# Edits to a minibinder against a YgiT-type zinc finger protein

The starting design is an 80-residue helical minibinder that lays its first two helices against a YgiT-type zinc finger protein from Betaproteobacteria. Every structure here is a computed model, and every outcome a prediction drawn from it rather than a measurement.

Target: MRNRPTTCAICRQPSEPARIEEVTGAEKELKVTLRGMPVLVCANGHRHFVNPDFPLLLLDHLTELDEPKLPAGAEKGLIVRHFVCSDCGGELQAQPDHEHTFSFDVGLPQIDAFAVGLTTPVYRCSQCGREQVHSLRSLRKLTPAALAHAFKAAQIPHG

Starting binder: NLAGYSEEQFDRVYDRLYELFERYDPEYSVRMLWLFRRLQRAVRAGDEEAAEEAEEQMEEVLEEMPPGLREEFLEVFLGV

Predicted structure:
């Protein structure tokens, strides 16, 4: 893992550890919220990732979440695709029931822990009533763009 | 063809892409960095389906970005 210098590459002022309290990025139906994300901030307010690998490590973590943390159905059918409940095989509703925020702490190598919220529509199983996303594959395709939009909203990296 | 890169070429191109990321709006560059690394992983594993998927997604990002930025990314891929 690369170390980030403590001097801002833009203005050459010293950079200090800080945290961004809360920022949200969205892509289609997915919202990604970062709470307490560690950053480096220089005296002129330029924000930098704590190390060069941070965005990749976070994206890998978010796209590898398993079903217990992010309950998800499965896609079925060869010609007409539909979604079924991962627990019981019942058909998931085509229309979302409501939005839900899945919150968890993220621990990345050599980086202080922070919280992530994934807000997305959930769909109710017609047989057992369990609420879940349609598929992890569909959600994972949106995650890179949603996260990039969160970084943009946080103005990081700021040059 | 990006899937034909050697490991040294993957590393050099990654470093050049990271320089673009530090200079530009993260909306496109963080997506390209991540997809490029996933392409590298797919090539290492011999997973042709994953490699094709990563390349297709990279092409989609290139189509979304402004033409000037697209040229800079293409120069990184073709000129190194």
């Amino acid at each position: 893992m690369r170390n980030r210098p403590t001097t801002c590459a833009i203005c050459r002022q010293p950079s200090e550890p800080a945290r961004i309290e809360e920022v949200t990025g969205a892509e289609k139906e997915l919202k990604v919220t970062l709470r307490g994300m560690p950053v480096l901030v220089c005296a002129n307010g330029h924000r930098h990732f704590v190390n060069p690998d941070f965005p990749l490590l976070l994206l890998d973590h978010l796209t590898e979440l398993d079903e217990p943390k992010l309950p998800a159905g499965a896609e079925k059918g060869l010609i007409v695709r539909h979604f079924v409940c991962s627990d019981c095989g019942g058909e998931l509703q085509a229309q979302p029931d409501h939005e839900h925020t899945f919150s968890f702490d993220v621990g990345l190598p050599q980086i202080d822990a922070f919280a992530v919220g994934l807000t997305t529509p959930v769909y109710r199983c017609s047989q057992c009533g369990r609420e879940q996303v349609h598929s992890l594959r569909s959600l994972r395709k949106l995650t890179p763009a949603a996260l990039a939009h969160a970084f943009k909203a946080a103005q990081i990296p700021h040059g | 063809n990006l899937a034909g890169y050697s490991e040294e070429q993957f590393d050099r191109v990654y470093d050049r892409l990271y320089e673009l990321f530090e200079r530009y709006d993260p909306e496109y560059s963080v997506r390209m960095l991540w997809l490029f690394r996933r392409l590298q992983r797919a090539v290492r594993a011999g997973d042709e389906e994953a490699a094709e998927e990563a390349e297709e997604q990279m092409e989609e990002v290139l189509e979304e970005m402004p033409p000037g930025l697209r040229e800079e990314f293409l120069e990184v891929f073709l000129g190194v």

On the binder's first helix, Tyr14, Tyr18 and Phe21 rest on a nonpolar target surface made of Phe49, Pro52, Pro55, Leu56 and Pro157. On its second helix, Pro26, Val30 and Arg31 follow the target helix from Pro144 to Lys152, while Leu33, Trp34 and Arg37 lie along the one from Leu56 to Thr63. Salt bridges flank this core: binder Asp25 and Glu27 pair with target Lys152, and binder Arg41 with target Asp60. All edits are to the binder, each mutant being built on the running best and compared with it.

1. Glu27 to Phe ranks about the same, so the starting design stays. Early in the second helix, the glutamate hydrogen-bonds to target His149 and pairs with Lys152; the ring instead lies against Ala145 and His149. Nonpolar contact may roughly repay the lost polar bonds.

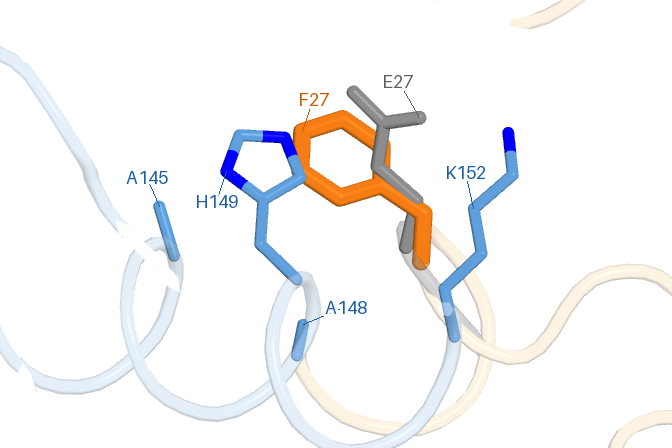
Glu27 to Phe beside target Ala145, His149 and Lys152, with the old side chain gray, the new one orange and target residues blue. These views use one predicted model apiece and draw its polar contacts as dashes; the text goes by what most predictions agree on, which may be fewer bonds.

2. Trp34 to Ile, Arg37 to Ile and Glu53 to Trp together rank far worse and are dropped. The model cannot place this binder reliably. The edits remove the indole covering target Leu59, Thr63 and Pro144 and the arginine lying on Leu56, whereas Glu53, on the third helix, had no stable partner. The blame cannot be divided.

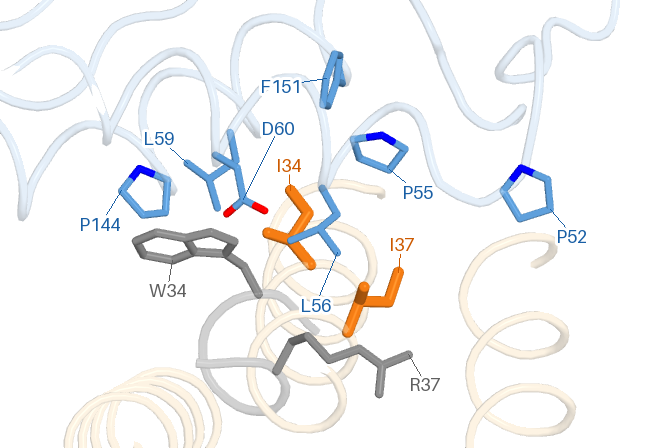
Trp34 to Ile and Arg37 to Ile near target Leu56, Leu59, Asp60 and Pro144.

3. Pro26 to Ile ranks far better and becomes the running best. At the head of the second helix, proline touches target Phe151 and Lys152. Isoleucine keeps both and extends to Phe49, Ile156 and His158, although binder Phe21 loses its hold on Phe49 and Pro157. The branched side chain probably fills a hydrophobic recess that proline only enters.

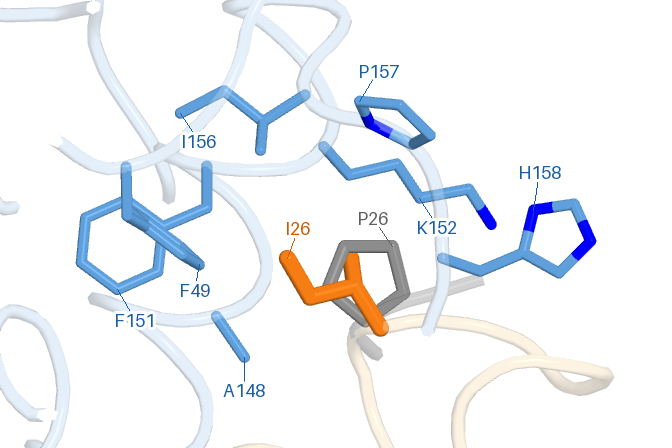
Pro26 to Ile among target Phe49, Phe151, Lys152, Ile156 and His158.

4. Trp34 to His ranks far worse and is discarded. From the middle of the second helix, tryptophan spans target Leu56, Leu59, Thr63 and Pro144 and hydrogen-bonds to Asp60. Histidine retains only Leu59. The smaller, more polar ring seems to leave too much of this patch uncovered, even with binder Arg37 now pairing with Asp60.

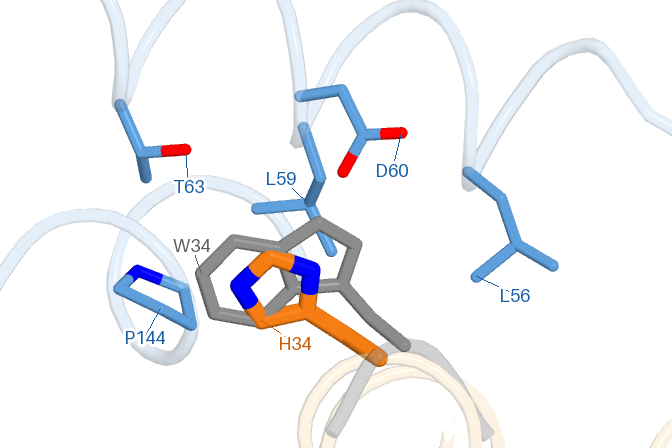
Trp34 to His against target Leu56, Leu59, Asp60, Thr63 and Pro144.

5. Arg23 to Tyr leaves the ranking essentially unchanged and is not kept. The arginine, at the end of the first helix, only grazes target Gly159, and tyrosine finds no lasting partner, so little appears to be at stake.

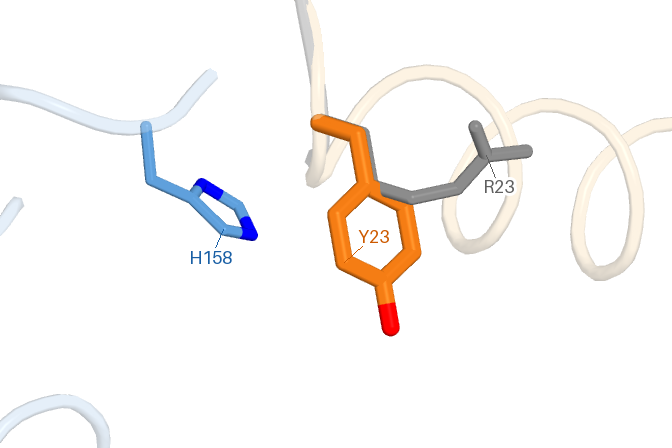
Arg23 to Tyr near target His158.

6. Tyr24 to Asn, Trp34 to Phe and Arg38 to His rank far worse as a set, and the running best stands. The binder shifts on the target. Phe34 meets target Pro55, Leu59, Pro144, Leu147 and Phe151 but cannot hydrogen-bond to Asp60, and the other two positions lose faint contacts. Losing the indole is a plausible cause, though it is not isolated here.

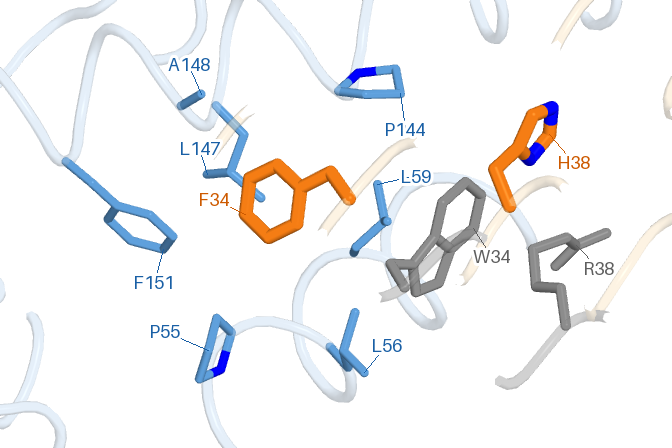
Trp34 to Phe and Arg38 to His, with target Pro55, Leu59, Pro144, Leu147 and Phe151.

7. Tyr24 to Met ranks better and is carried forward. This loop tyrosine brushes target His158 and Gly159, while methionine makes no consistent contact, so its own contacts do not explain the gain. The effect may be indirect: binder Phe21 now settles on target Phe49 and Pro55, and binder Leu33 on Leu56, while contacts with target Arg2 and Ile156 lapse.

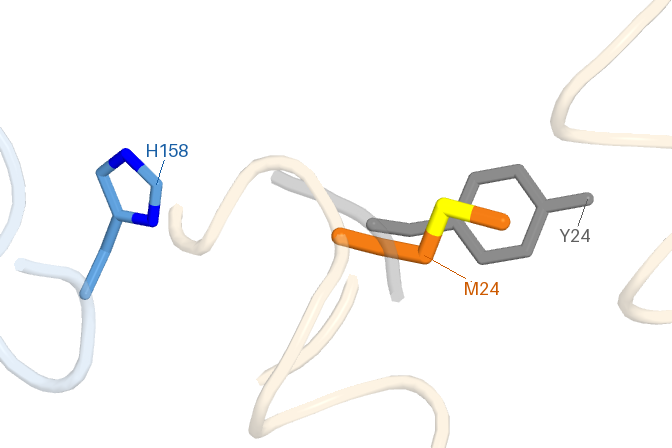
Tyr24 to Met near target His158.

8. With Asp25 to Pro the ranking holds level, and the aspartate stays. In this background neither residue engages the target steadily from the loop. Binder Glu27 stops resting on target His149, at no evident cost.

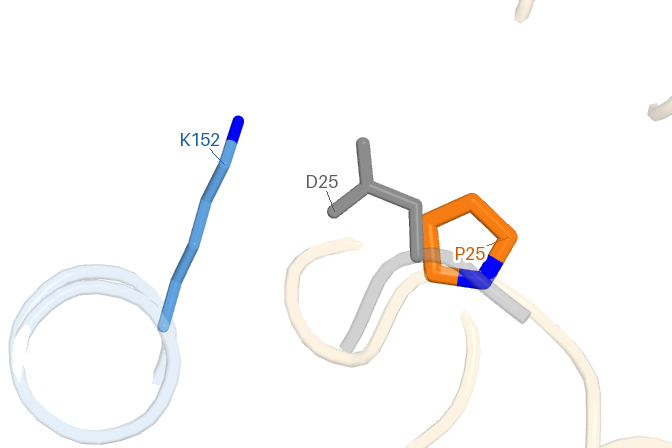
Asp25 to Pro near target Lys152.

9. Phe21 to Tyr, Val30 to Met and Arg41 to Tyr rank far worse and are set aside. Tyr21 adds a hydrogen bond to the backbone of target Pro52, and Met30 reaches further, to Leu59 and Leu147. But target Asp60 loses both its salt bridge to position 41 and its hydrogen bond to binder Trp34. Those losses, or crowding by methionine, could outweigh the additions.

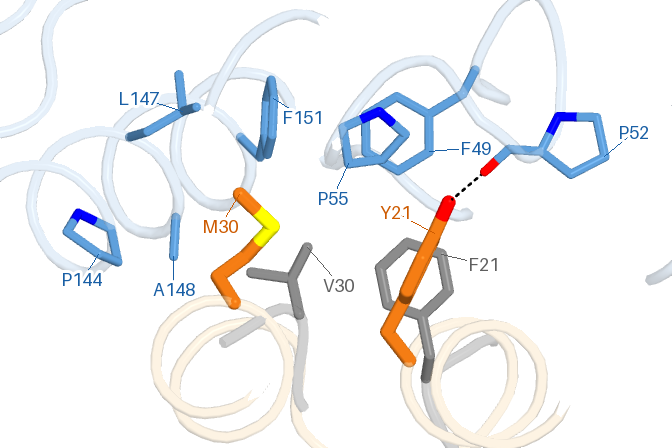
Val30 to Met and Phe21 to Tyr among target Phe49, Pro52, Pro55, Leu147 and Phe151.

10. Arg31 to Ala ranks far worse, so arginine remains. From the second helix it lies across target Pro144, Ala145 and Ala148, whereas alanine scarcely reaches Pro144. No salt bridge is involved, which suggests that the long side chain serves as a cover for these small nonpolar residues.

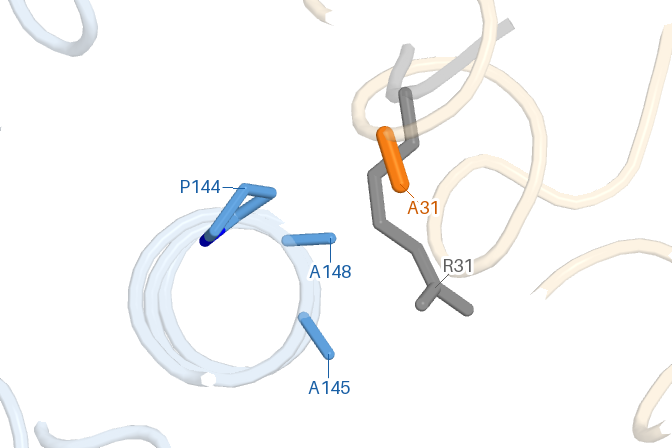
Arg31 to Ala opposite target Pro144, Ala145 and Ala148.

11. Glu22 to Gln, Gln57 to Asn and Glu60 to Asp rank better, and all join the running best. Position 22, once only skimming target Pro157, makes a backbone hydrogen bond to His158, and binder Phe21 and Ile26 gain backbone bonds to Gly159 and Pro157. On the third helix, previously free of the target, Asn57 hydrogen-bonds to target Lys141 and the binder's Asp60 approaches it. Securing the target's C-terminal tail may help, but no single edit can take the credit.

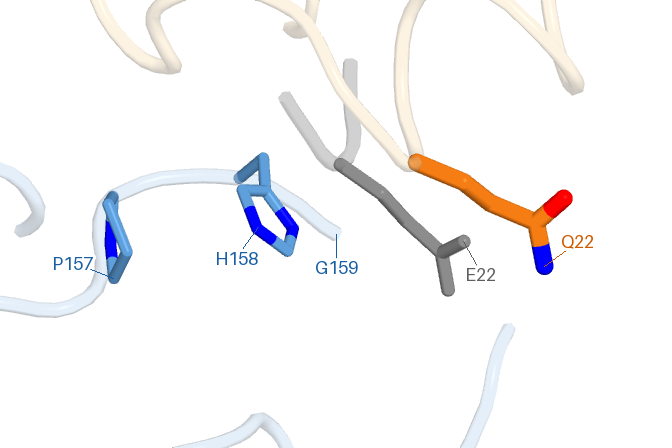
Glu22 to Gln beside target Pro157, His158 and Gly159.

12. Ile26 back to Pro ranks far worse, and isoleucine is retained. Contact shrinks to target Phe151 and Lys152. Proline has no amide hydrogen to donate, and the backbone bond to Pro157 disappears, as do those from binder Phe21 and Gln22 to the tail. Isoleucine seems both to fill the recess and to help hold the tail.

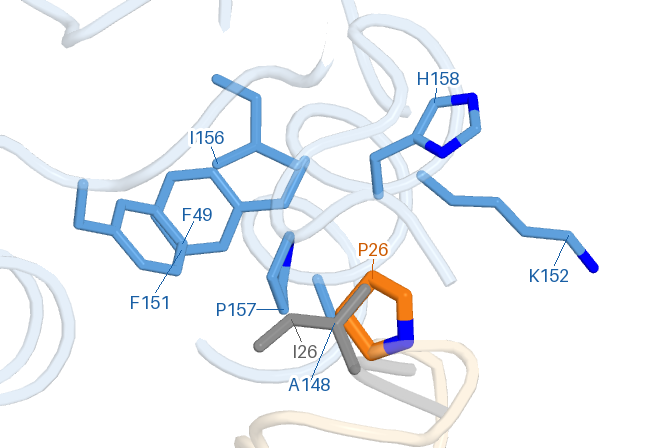
Ile26 to Pro among target Phe49, Phe151, Lys152, Pro157 and His158.

13. Tyr14 to Arg, Gln22 to Phe and Glu53 to Asp rank worse and go no further. Positions 14 and 53 give up marginal contacts with target Leu56 and Arg137. Phe22 merely skims the tail, and the backbone bonds to target His158 and Gly159 are lost. A looser tail is a likely contributor.

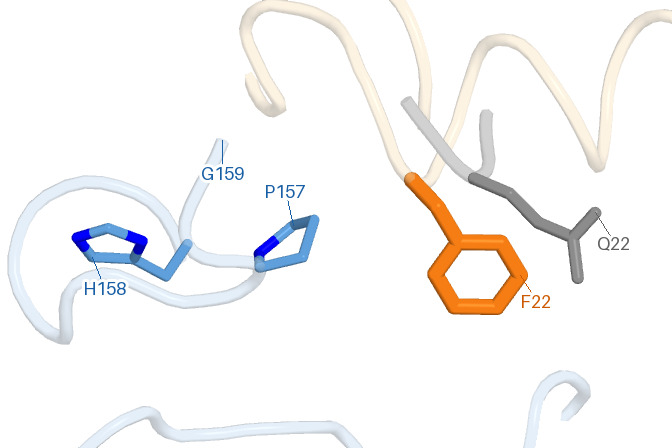
Gln22 to Phe beside target Pro157, His158 and Gly159.

14. Met24 to Tyr, Ile26 to Leu and Arg31 to Met rank far worse, leaving the running best in place. Tyr24 gains a backbone bond to target His158, but Leu26 lets go of Pro157, Met31 misses Ala148, and binder Phe21 loses Pro55 and Gly159. Hydrophobic character alone may not suffice at 26 and 31, though each edit's share is unknown.

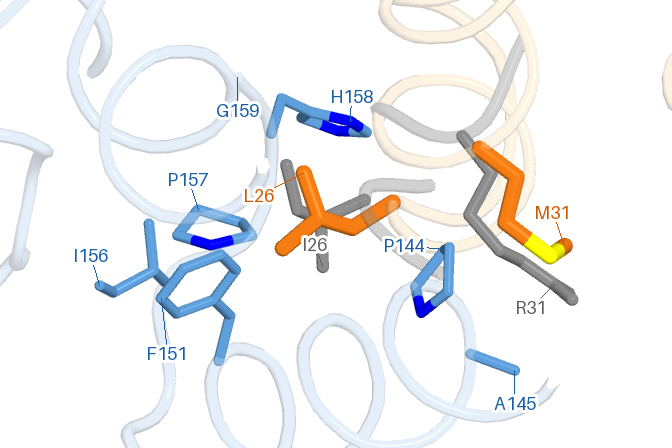
Ile26 to Leu and Arg31 to Met, with target Pro144, Ala145, Phe151, Pro157 and His158.

15. Gln22 to Asn, Arg23 to Leu and Arg37 to His rank worse and are not adopted. Asn22 touches target His158 without the backbone bond, Leu23 is out of contact, and binder Ile26 loses its bond to Pro157. His37 still rests on target Leu56 but forfeits the bond to its backbone, and offers Asp60 a hydrogen bond in place of a salt bridge. Weakening at either end of the interface could be responsible.

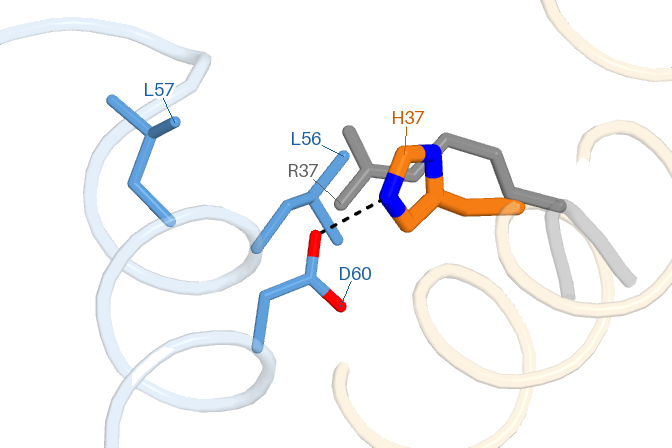
Arg37 to His beside target Leu56, Leu57 and Asp60.

16. Ile26 to Leu, Arg31 to Tyr and Leu33 to Phe rank far worse and are abandoned. No dependable binding arrangement emerges. All sit on the second helix's contact face, where the original residues met target Phe151, Ala148 and Leu56 respectively. The new shapes may fit poorly, but there are no reliable contacts to show which.

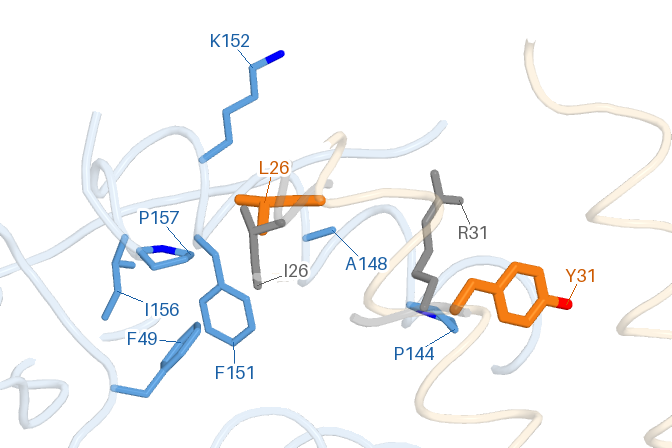
Ile26 to Leu and Arg31 to Tyr near target Phe49, Pro144, Ala148 and Phe151.

17. Val30 to Asp ranks far worse and is rejected, again without a trustworthy model of the complex. Valine sits in the center of the interface, against target Pro55 and Ala148. Burying a carboxylate among such nonpolar groups would probably cost its hydration and give little back.

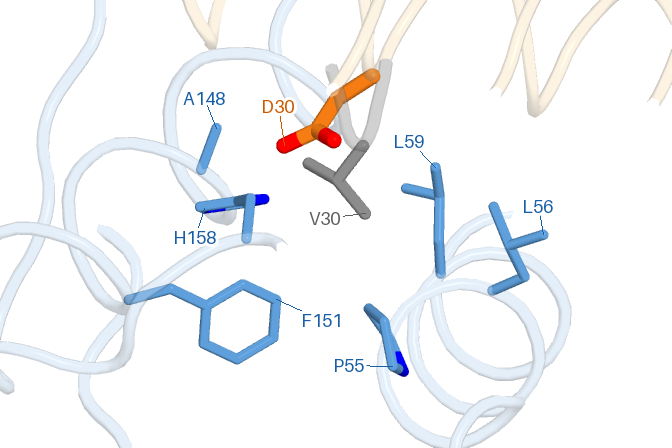
Val30 to Asp among target Pro55, Leu56, Ala148 and Phe151.

The best design overall is mutant 11, which carries Glu22 to Gln, Tyr24 to Met, Pro26 to Ile, Gln57 to Asn and Glu60 to Asp. It ranks far better than the start, and its interface is predicted with confidence.

Final binder: NLAGYSEEQFDRVYDRLYELFQRMDIEYSVRMLWLFRRLQRAVRAGDEEAAEEAEENMEDVLEEMPPGLREEFLEVFLGV

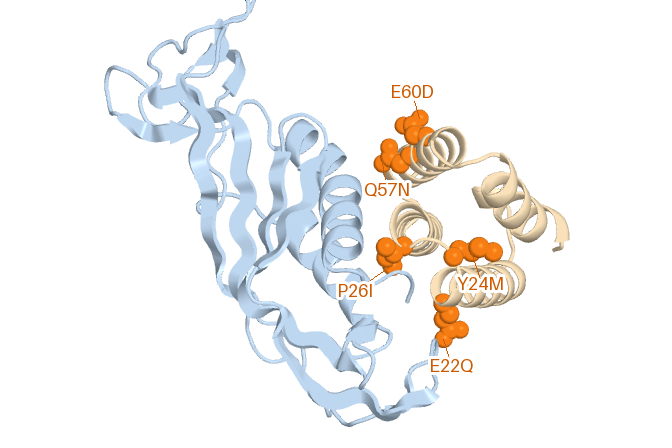
The final complex, with the target pale blue, the binder pale orange and side chains that differ from the start as orange spheres.

Against this target, the predictions favor a closely fitted nonpolar core presented by the binder's second helix. Single edits support isoleucine at 26 against target Phe49 and Phe151, valine at 30 against Pro55 and Ala148, a long arginine at 31 over Pro144 to Ala148, and tryptophan at 34, covering Leu59 while bonding to Asp60. Methionine is preferred to tyrosine at loop position 24, perhaps indirectly.

On less direct evidence, from combined edits, the models also favor keeping binder Phe21 on target Phe49 and Pro55, Arg37 and Arg41 facing target Asp60, Gln22 with the backbone bonds to the tail, and Asn57 toward target Lys141. Binder positions 23, 25 and 27 tolerate the replacements tried. The things to avoid are proline at 26, a buried charge at 30, smaller side chains at 31 or 34, and changes that release the target's tail or strip its Asp60 of partners.